Q: The target is a DUF3775 domain-containing protein from Gammaproteobacteria.

Target sequence: MNIDVDSFSQSVASLDADLLELNNEEKLESAVYVAAFNLHRNGGVDLDDLVSLLRRAELGCDNNEFALLLAKTTNVDWLYDEGTEKMLKFVIEKLLEGIEYYSHNDQ

Starting binder sequence: SSKAEELIRMLENGEGSEEEAIEILKEIKETEEVDSELKPRIMDAIPMAVNISNDVKVDLLVILNQ

Here is the predicted structure of the unmutated complex.
């Protein structure tokens, strides 16, 4: 994986621990869309590499590499229990959707 | 469309308060239909707003998508 951690951290700041502790799917999805917008616009993260990492995480193939990246940037242990793992799966799914959504705004 | 365009302009220019943005968006949702052309523009403008905290950006997106 060749993801710039500092650029990723800046882009996903909307996923801080306070928002995720609310455990509200609407708020979490919205925070993911803010993060997806920033990932798209800031340009410091190679989106093809990130999408590849997210797809592997979705399939369970990369030994939780994305979860560790996200933990470094959000101060949340996304593999702590079944509840946080469910939130992680939701974040992965919605981040893929959000990146795709904002990519269409580049016509 | 004038309220939605006003909101977009405020967000893009970093003008107004967080409270004003919330109130305008709620008014739009109550009195206007946010059609397929306006919704993407609002979706883009919300994250761009330099005067709006991430917590409020999240709240605005929740309202928009209700």
């Amino acid at each position: 994986m060749n993801i710039d951690v500092d650029s990723f951290s800046q882009s996903v700041a909307s996923l801080d621990a306070d928002l995720l502790e609310l455990n509200n799917e609407e708020k979490l999805e919205s925070a993911v869309y803010v993060a997806a917008f920033n990932l798209h616009r800031n340009g410091g993260v190679d989106l093809d590499d990130l999408v590849s990492l997210l797809r592997r995480a979705e399939l369970g193939c990369d030994n939780n590499e994305f979860a560790l990246l996200l933990a470094k940037t959000t101060n949340v242990d996304w593999l702590y229990d079944e509840g946080t793992e469910k939130m992680l799966k939701f974040v992965i799914e919605k981040l893929l959707e959000g990146i795709e959504y904002y990519s269409h705004n580049d016509q | 469309s004038s309220k939605a365009e006003e909101l977009i302009r405020m967000l893009e220019n970093g003008e107004g308060s967080e409270e004003e943005a919330i109130e305008i968006l709620k008014e739009i949702k109550e009195t206007e239909e946010v059609d397929s052309e306006l919704k993407p523009r609002i979706m883009d403008a919300i994250p761009m707003a330099v005067n709006i905290s991430n917590d409020v950006k999240v709240d605005l997106l929740v309202i928009l998508n209700q």

A: All structures and outcomes here are computed predictions, untested by experiment.

Q: The first round is M48Q + L61Y. The binder's M48, in helix 3, rests on the target's F37, and its L61, in helix 4, on the target's S30. Does the pair reduce predicted affinity?

A: Yes, it reduces it, and no reliable binding pose emerges. Glutamine may be a poorer partner for the aromatic ring, or tyrosine too bulky, but their effects cannot be separated. The starting design remains the reference.

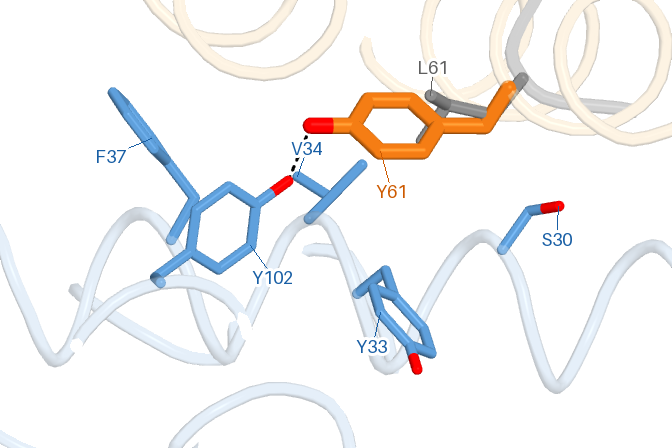
L61Y near the target's S30, Y33 and V34, with the old side chain gray, the new one orange and target residues blue. Each close-up shows one of several predicted models, with close polar atoms joined by dashes; some don't hold up in repeat predictions, and the text doesn't count them.

Q: Would the binder bind better or worse after L61V alone, at that contact with the target's S30?

A: Worse, by prediction, and its placement becomes uncertain. Valine is still hydrophobic, but shorter and branched next to the backbone, so it probably fits less well.

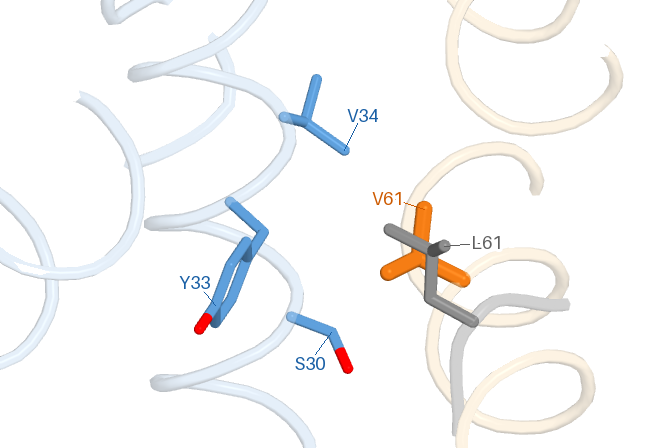
L61V beside the target's S30, Y33 and V34.

Q: The binder's S53 lies in a loop, with no lasting target contact. Is S53T predicted to strengthen or weaken binding?

A: Neither; predicted binding stays about the same. Threonine also stays clear of the target, so its extra methyl group seems to matter little. The reference is unchanged.

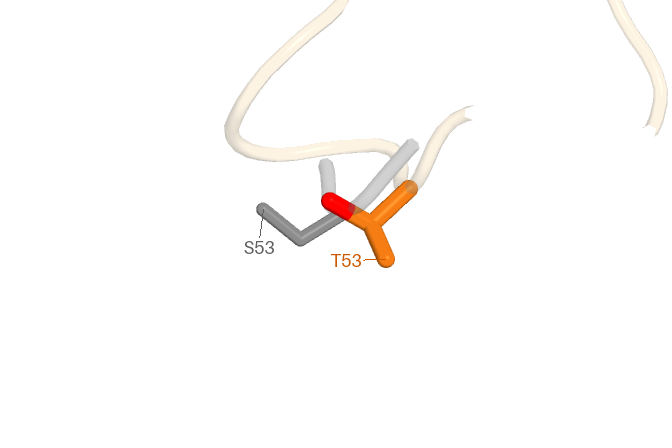
S53T, with no target residue near enough to show.

Q: The binder's V62, in helix 4, lies against the target's E26 and K27. Does V62D reduce predicted affinity?

A: Yes, it reduces it, leaving no dependable pose. Aspartate could in principle pair with K27, but it probably sacrifices nonpolar contact with the stems of those side chains.

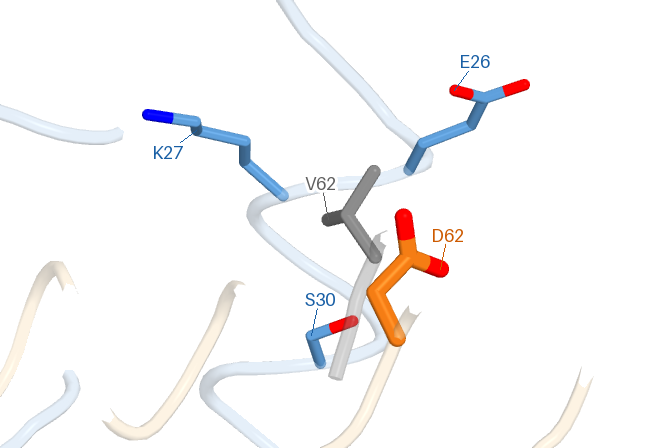
V62D next to the target's E26, K27 and S30.

Q: Would binding be better or worse after M48R + N51H? The binder's M48 touches the target's F37, while its loop residue N51 has no regular partner.

A: Better, the prediction says, and this becomes the reference. R48 keeps the F37 contact, and H51 stays off the target. Arginine's flat, charged tip can suit an aromatic ring, though neither substitution can be credited alone.

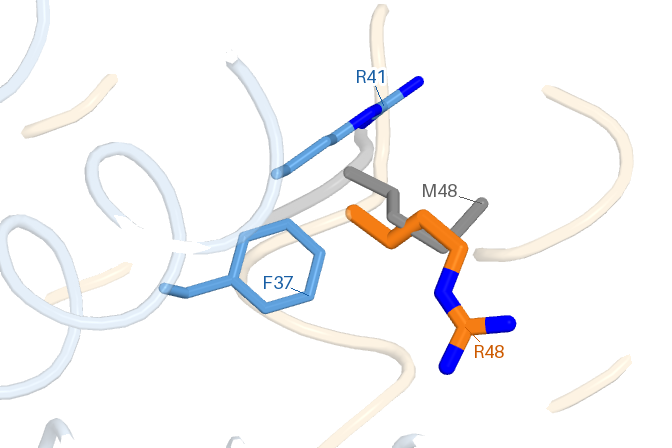
M48R with the target's F37 and R41.

Q: In that reference, the binder's P47, in helix 3, meets the target's F37 and Y102, and its V58, in helix 4, meets K27, S30 and A31. Is P47F + V58M predicted to strengthen or weaken binding?

A: Predicted to weaken it greatly, with no credible pose. Both replacements are larger, so either may crowd a close-fitting surface.

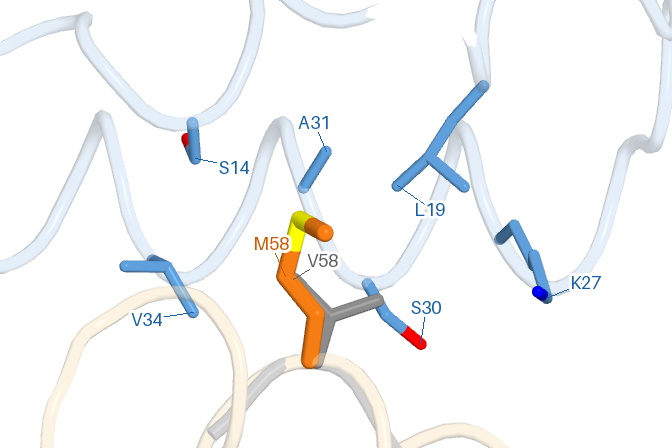
V58M among the target's K27, S30, A31 and V34.

Q: Does R9E + V62D reduce predicted affinity? The binder's R9, in helix 1, makes no consistent target contact, and its V62 rests on the target's K27.

A: Yes, sharply, and the complex is no longer well defined. V62D was already unfavorable alone, which makes it the likelier cause, although the charge reversal at position 9 may contribute.

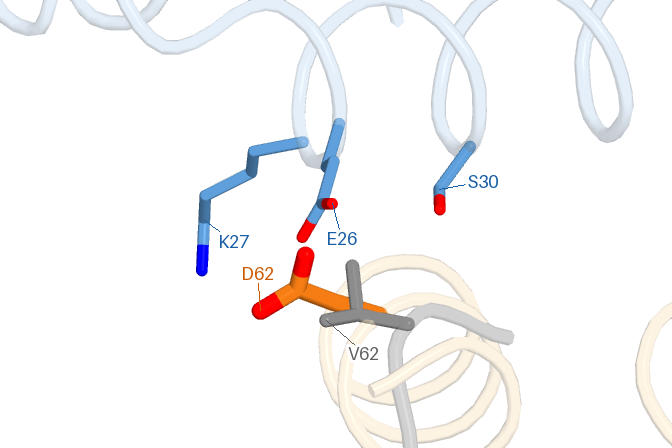
V62D close to the target's E26, K27 and S30.

Q: Would the binder bind better or worse after L61I, where its leucine touches the target's S30?

A: Much worse, as modelled, with no settled pose. Isoleucine matches leucine in size but, like valine, branches next to the backbone. That suggests shape or helix preference matters here, beyond hydrophobicity.

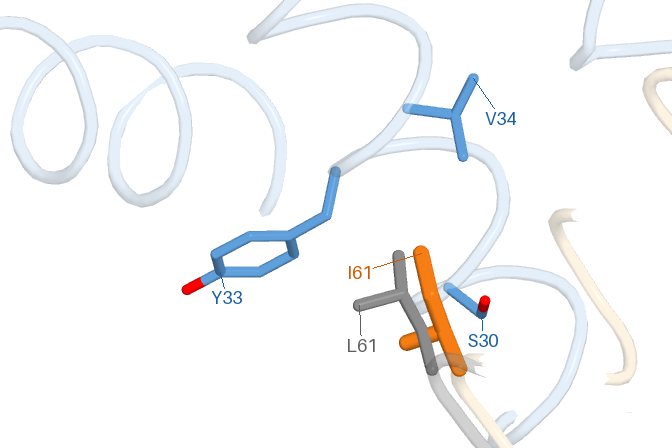
L61I alongside the target's S30, Y33 and V34.

Q: Is V62K, replacing the binder's valine against the target's K27, predicted to strengthen or weaken binding?

A: Predicted to weaken it severely, and the binder cannot be placed with confidence. Lysine might repel K27, but since the opposite charge also fares poorly, losing a compact nonpolar group is the simpler explanation.

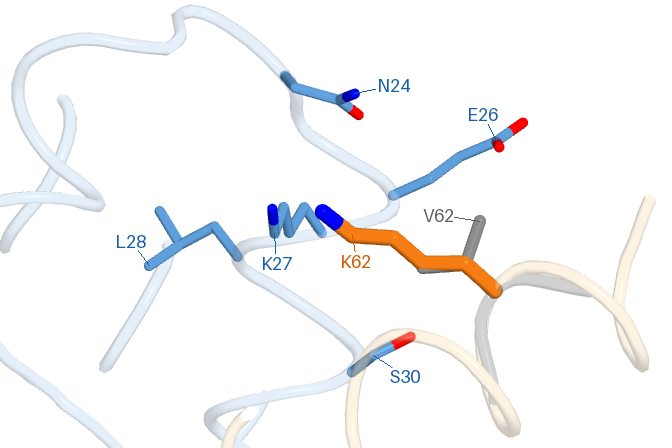
V62K laid onto the earlier design's pose, near the target's E26, K27 and S30.

Q: The binder's E12, in helix 1, has no stable contact with the target. Does E12Q reduce predicted affinity?

A: No, it raises it, and the variant becomes the reference, keeping R48 and H51. Q12 has no target partner either, so the contacts don't explain the gain. Removing a negative charge might help against this acidic target.

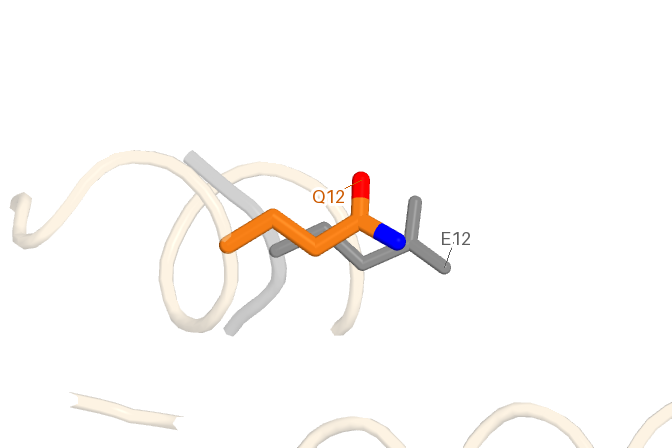
E12Q, with no target residue within drawing range.

Q: Would binding be better or worse after V62Q, again at the binder's contact with the target's K27?

A: Far worse, according to the prediction, with no trustworthy pose. Acidic, basic and neutral polar replacements all lose ground, which points to a need for nonpolar packing.

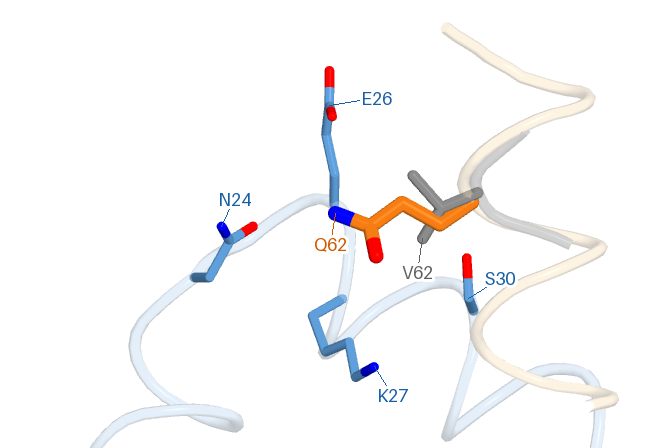
V62Q by the target's E26, K27 and S30.

Q: The binder's D44, in helix 3, only grazes the target's F37 and Y102, while its K57, in helix 4, leans on V34. Is D44E + K57F predicted to strengthen or weaken binding?

A: Predicted to weaken it markedly, leaving the pose in doubt. The longer acid may intrude on the aromatic residues, or a rigid ring may fit V34 less well than flexible lysine. This round cannot tell which.

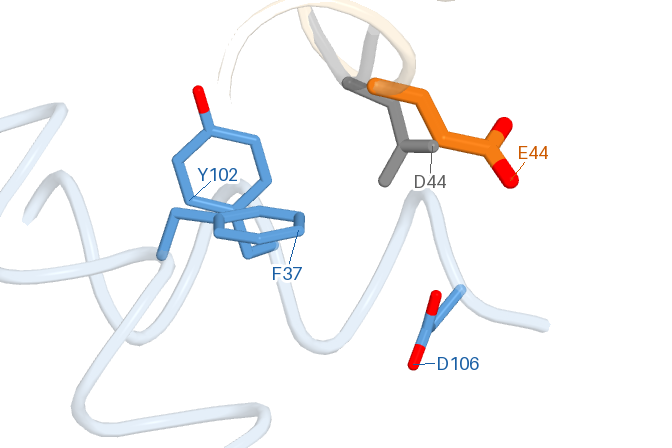
D44E laid onto the earlier design's pose, near the target's F37, Y102 and D106.

Q: The binder's P47 sits against the target's F37. Does P47T reduce predicted affinity?

A: Yes, by a wide margin. T47 touches F37 and Y102 and hydrogen-bonds to Y102, while the binder's N54 trades the target's S14 for V34 and a hydrogen bond to N38. The binder's M43 loses its backbone hydrogen bond to Y102, and its R48 moves away from the target's like-charged R41. The binder seems to shift without proline, and the new bonds do not compensate.

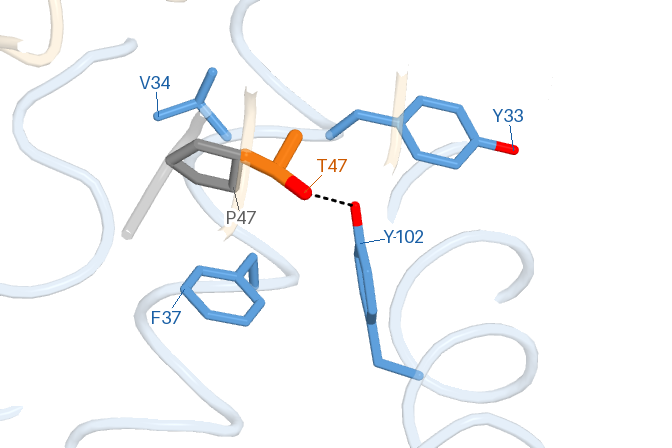
T47 from P47T, amid the target's Y33, V34, F37 and Y102.

Q: The binder's M43, in helix 3, lies on the target's Y33 and Y101, with a backbone hydrogen bond to Y102. Would binding be better or worse after M43K?

A: Better, by prediction, so K43 joins the reference. It gives up Y101 and Y102 but packs against Y33 and forms a backbone hydrogen bond with it. The binder's P47 now reaches Y33 too, its N54 reaches V34, and its R48 forms a salt bridge with the target's D106. Lysine's long stem can cover a ring much as methionine does, and the gain may come from helix 3 seating differently.

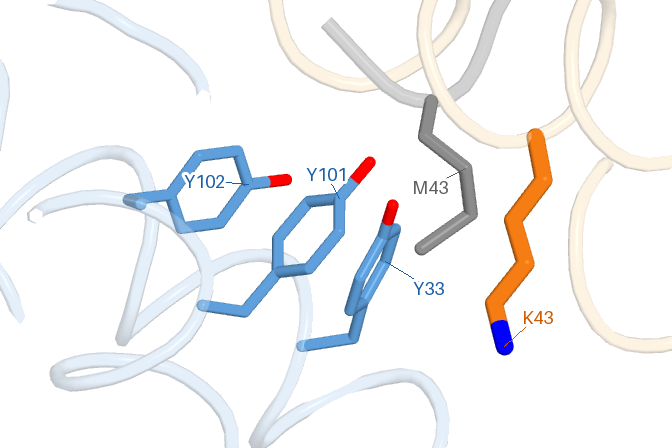
M43K with the target's Y33, Y101 and Y102.

Q: With the binder's P47 now against the target's Y33 and F37, is P47N predicted to strengthen or weaken binding?

A: Predicted to weaken it heavily, and no convincing pose remains. A polar amide is probably a poor substitute for proline's compact ring between aromatic side chains.

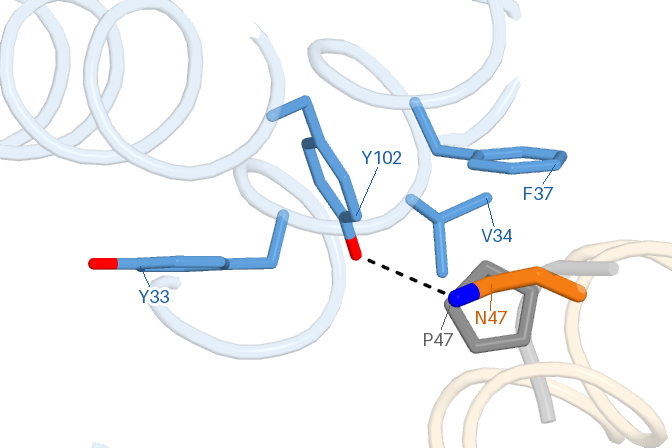
P47N near the target's Y33, V34, F37 and Y102.

Q: Does P47F on its own, at that same contact with the target's Y33 and F37, reduce predicted affinity?

A: Yes, steeply. F47 touches Y33, V34, F37 and Y102, but the binder's K43 loses both its packing and its hydrogen bond with Y33, and its K57 leaves V34. The large ring appears to gain contacts by displacing its neighbors.

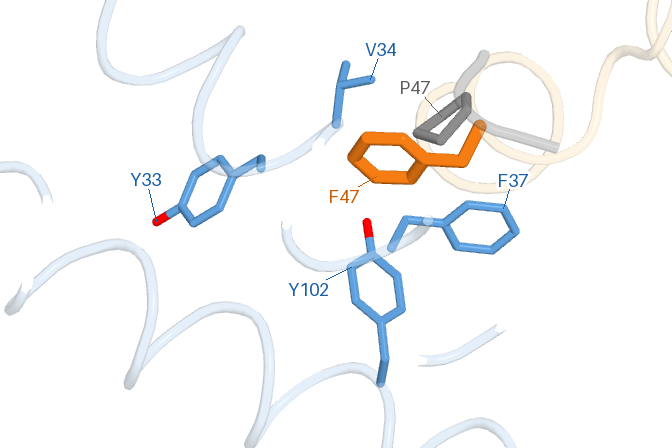
P47F among the target's Y33, V34, F37 and Y102.

Q: Would binding be better or worse after P47A + L61R? The binder's P47 touches the target's Y33 and F37, and its L61 touches S30 and Y33.

A: Much worse, in the prediction. A47 contacts F37 and Y102, and R61 retains S30 and Y33. The binder's V58 gains V34, but its K43 loses its hold on Y33, its K57 leaves V34, and its D55 approaches the target's like-charged D16. Either substitution could be responsible, though the losses echo P47F, hinting that proline's particular shape positions helix 3.

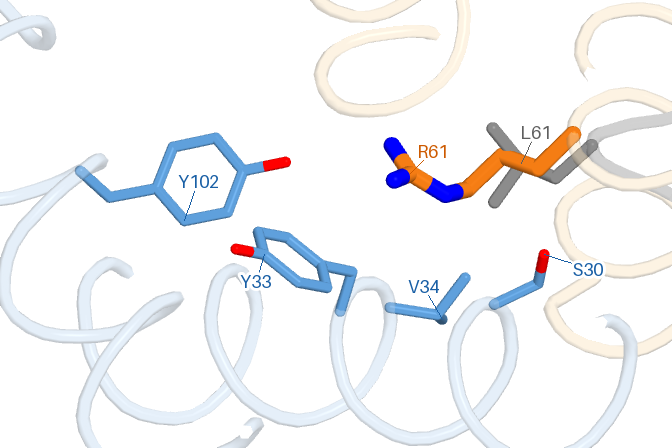
L61R beside the target's S30, Y33, V34 and Y102.

Q: Which design is best overall, and what does this target want from a binder?

A: The best is the reference carrying E12Q + M43K + M48R + N51H. It is predicted to bind far better than the start, with a confidently modelled interface.

Final binder sequence: SSKAEELIRMLQNGEGSEEEAIEILKEIKETEEVDSELKPRIKDAIPRAVHISNDVKVDLLVILNQ

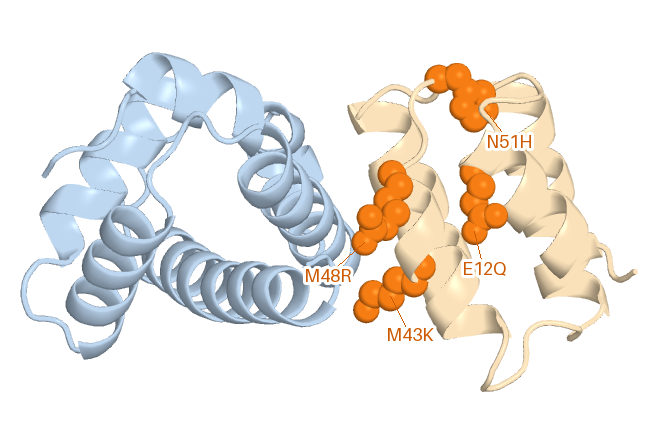
The whole final complex, with the target pale blue, the binder pale orange and the side chains that differ from the start as orange spheres.

The predictions favor a helix 3 that fits the target's aromatic patch: lysine at 43 against Y33, proline at 47 against Y33 and F37, and arginine at 48 on F37, within reach of D106 despite the nearby R41.

In helix 4, they favor leucine at 61 against the target's S30 and Y33, and compact, nonpolar valine at 62 against E26 and K27. The binder's V58 covers K27, S30 and A31, and its K57 rests on V34, though neither is varied alone. Its N54 and N65, never substituted, add hydrogen bonds to the target's N38 and E26 respectively. Away from the interface, glutamine is preferred to glutamate at 12.

The predictions disfavor replacing P47, putting valine or isoleucine at 61, and putting polar or charged groups at 62. Added bulk at 57 or 58 is suspect too, and extra contacts at one position can cost those that seem to hold the binder in place.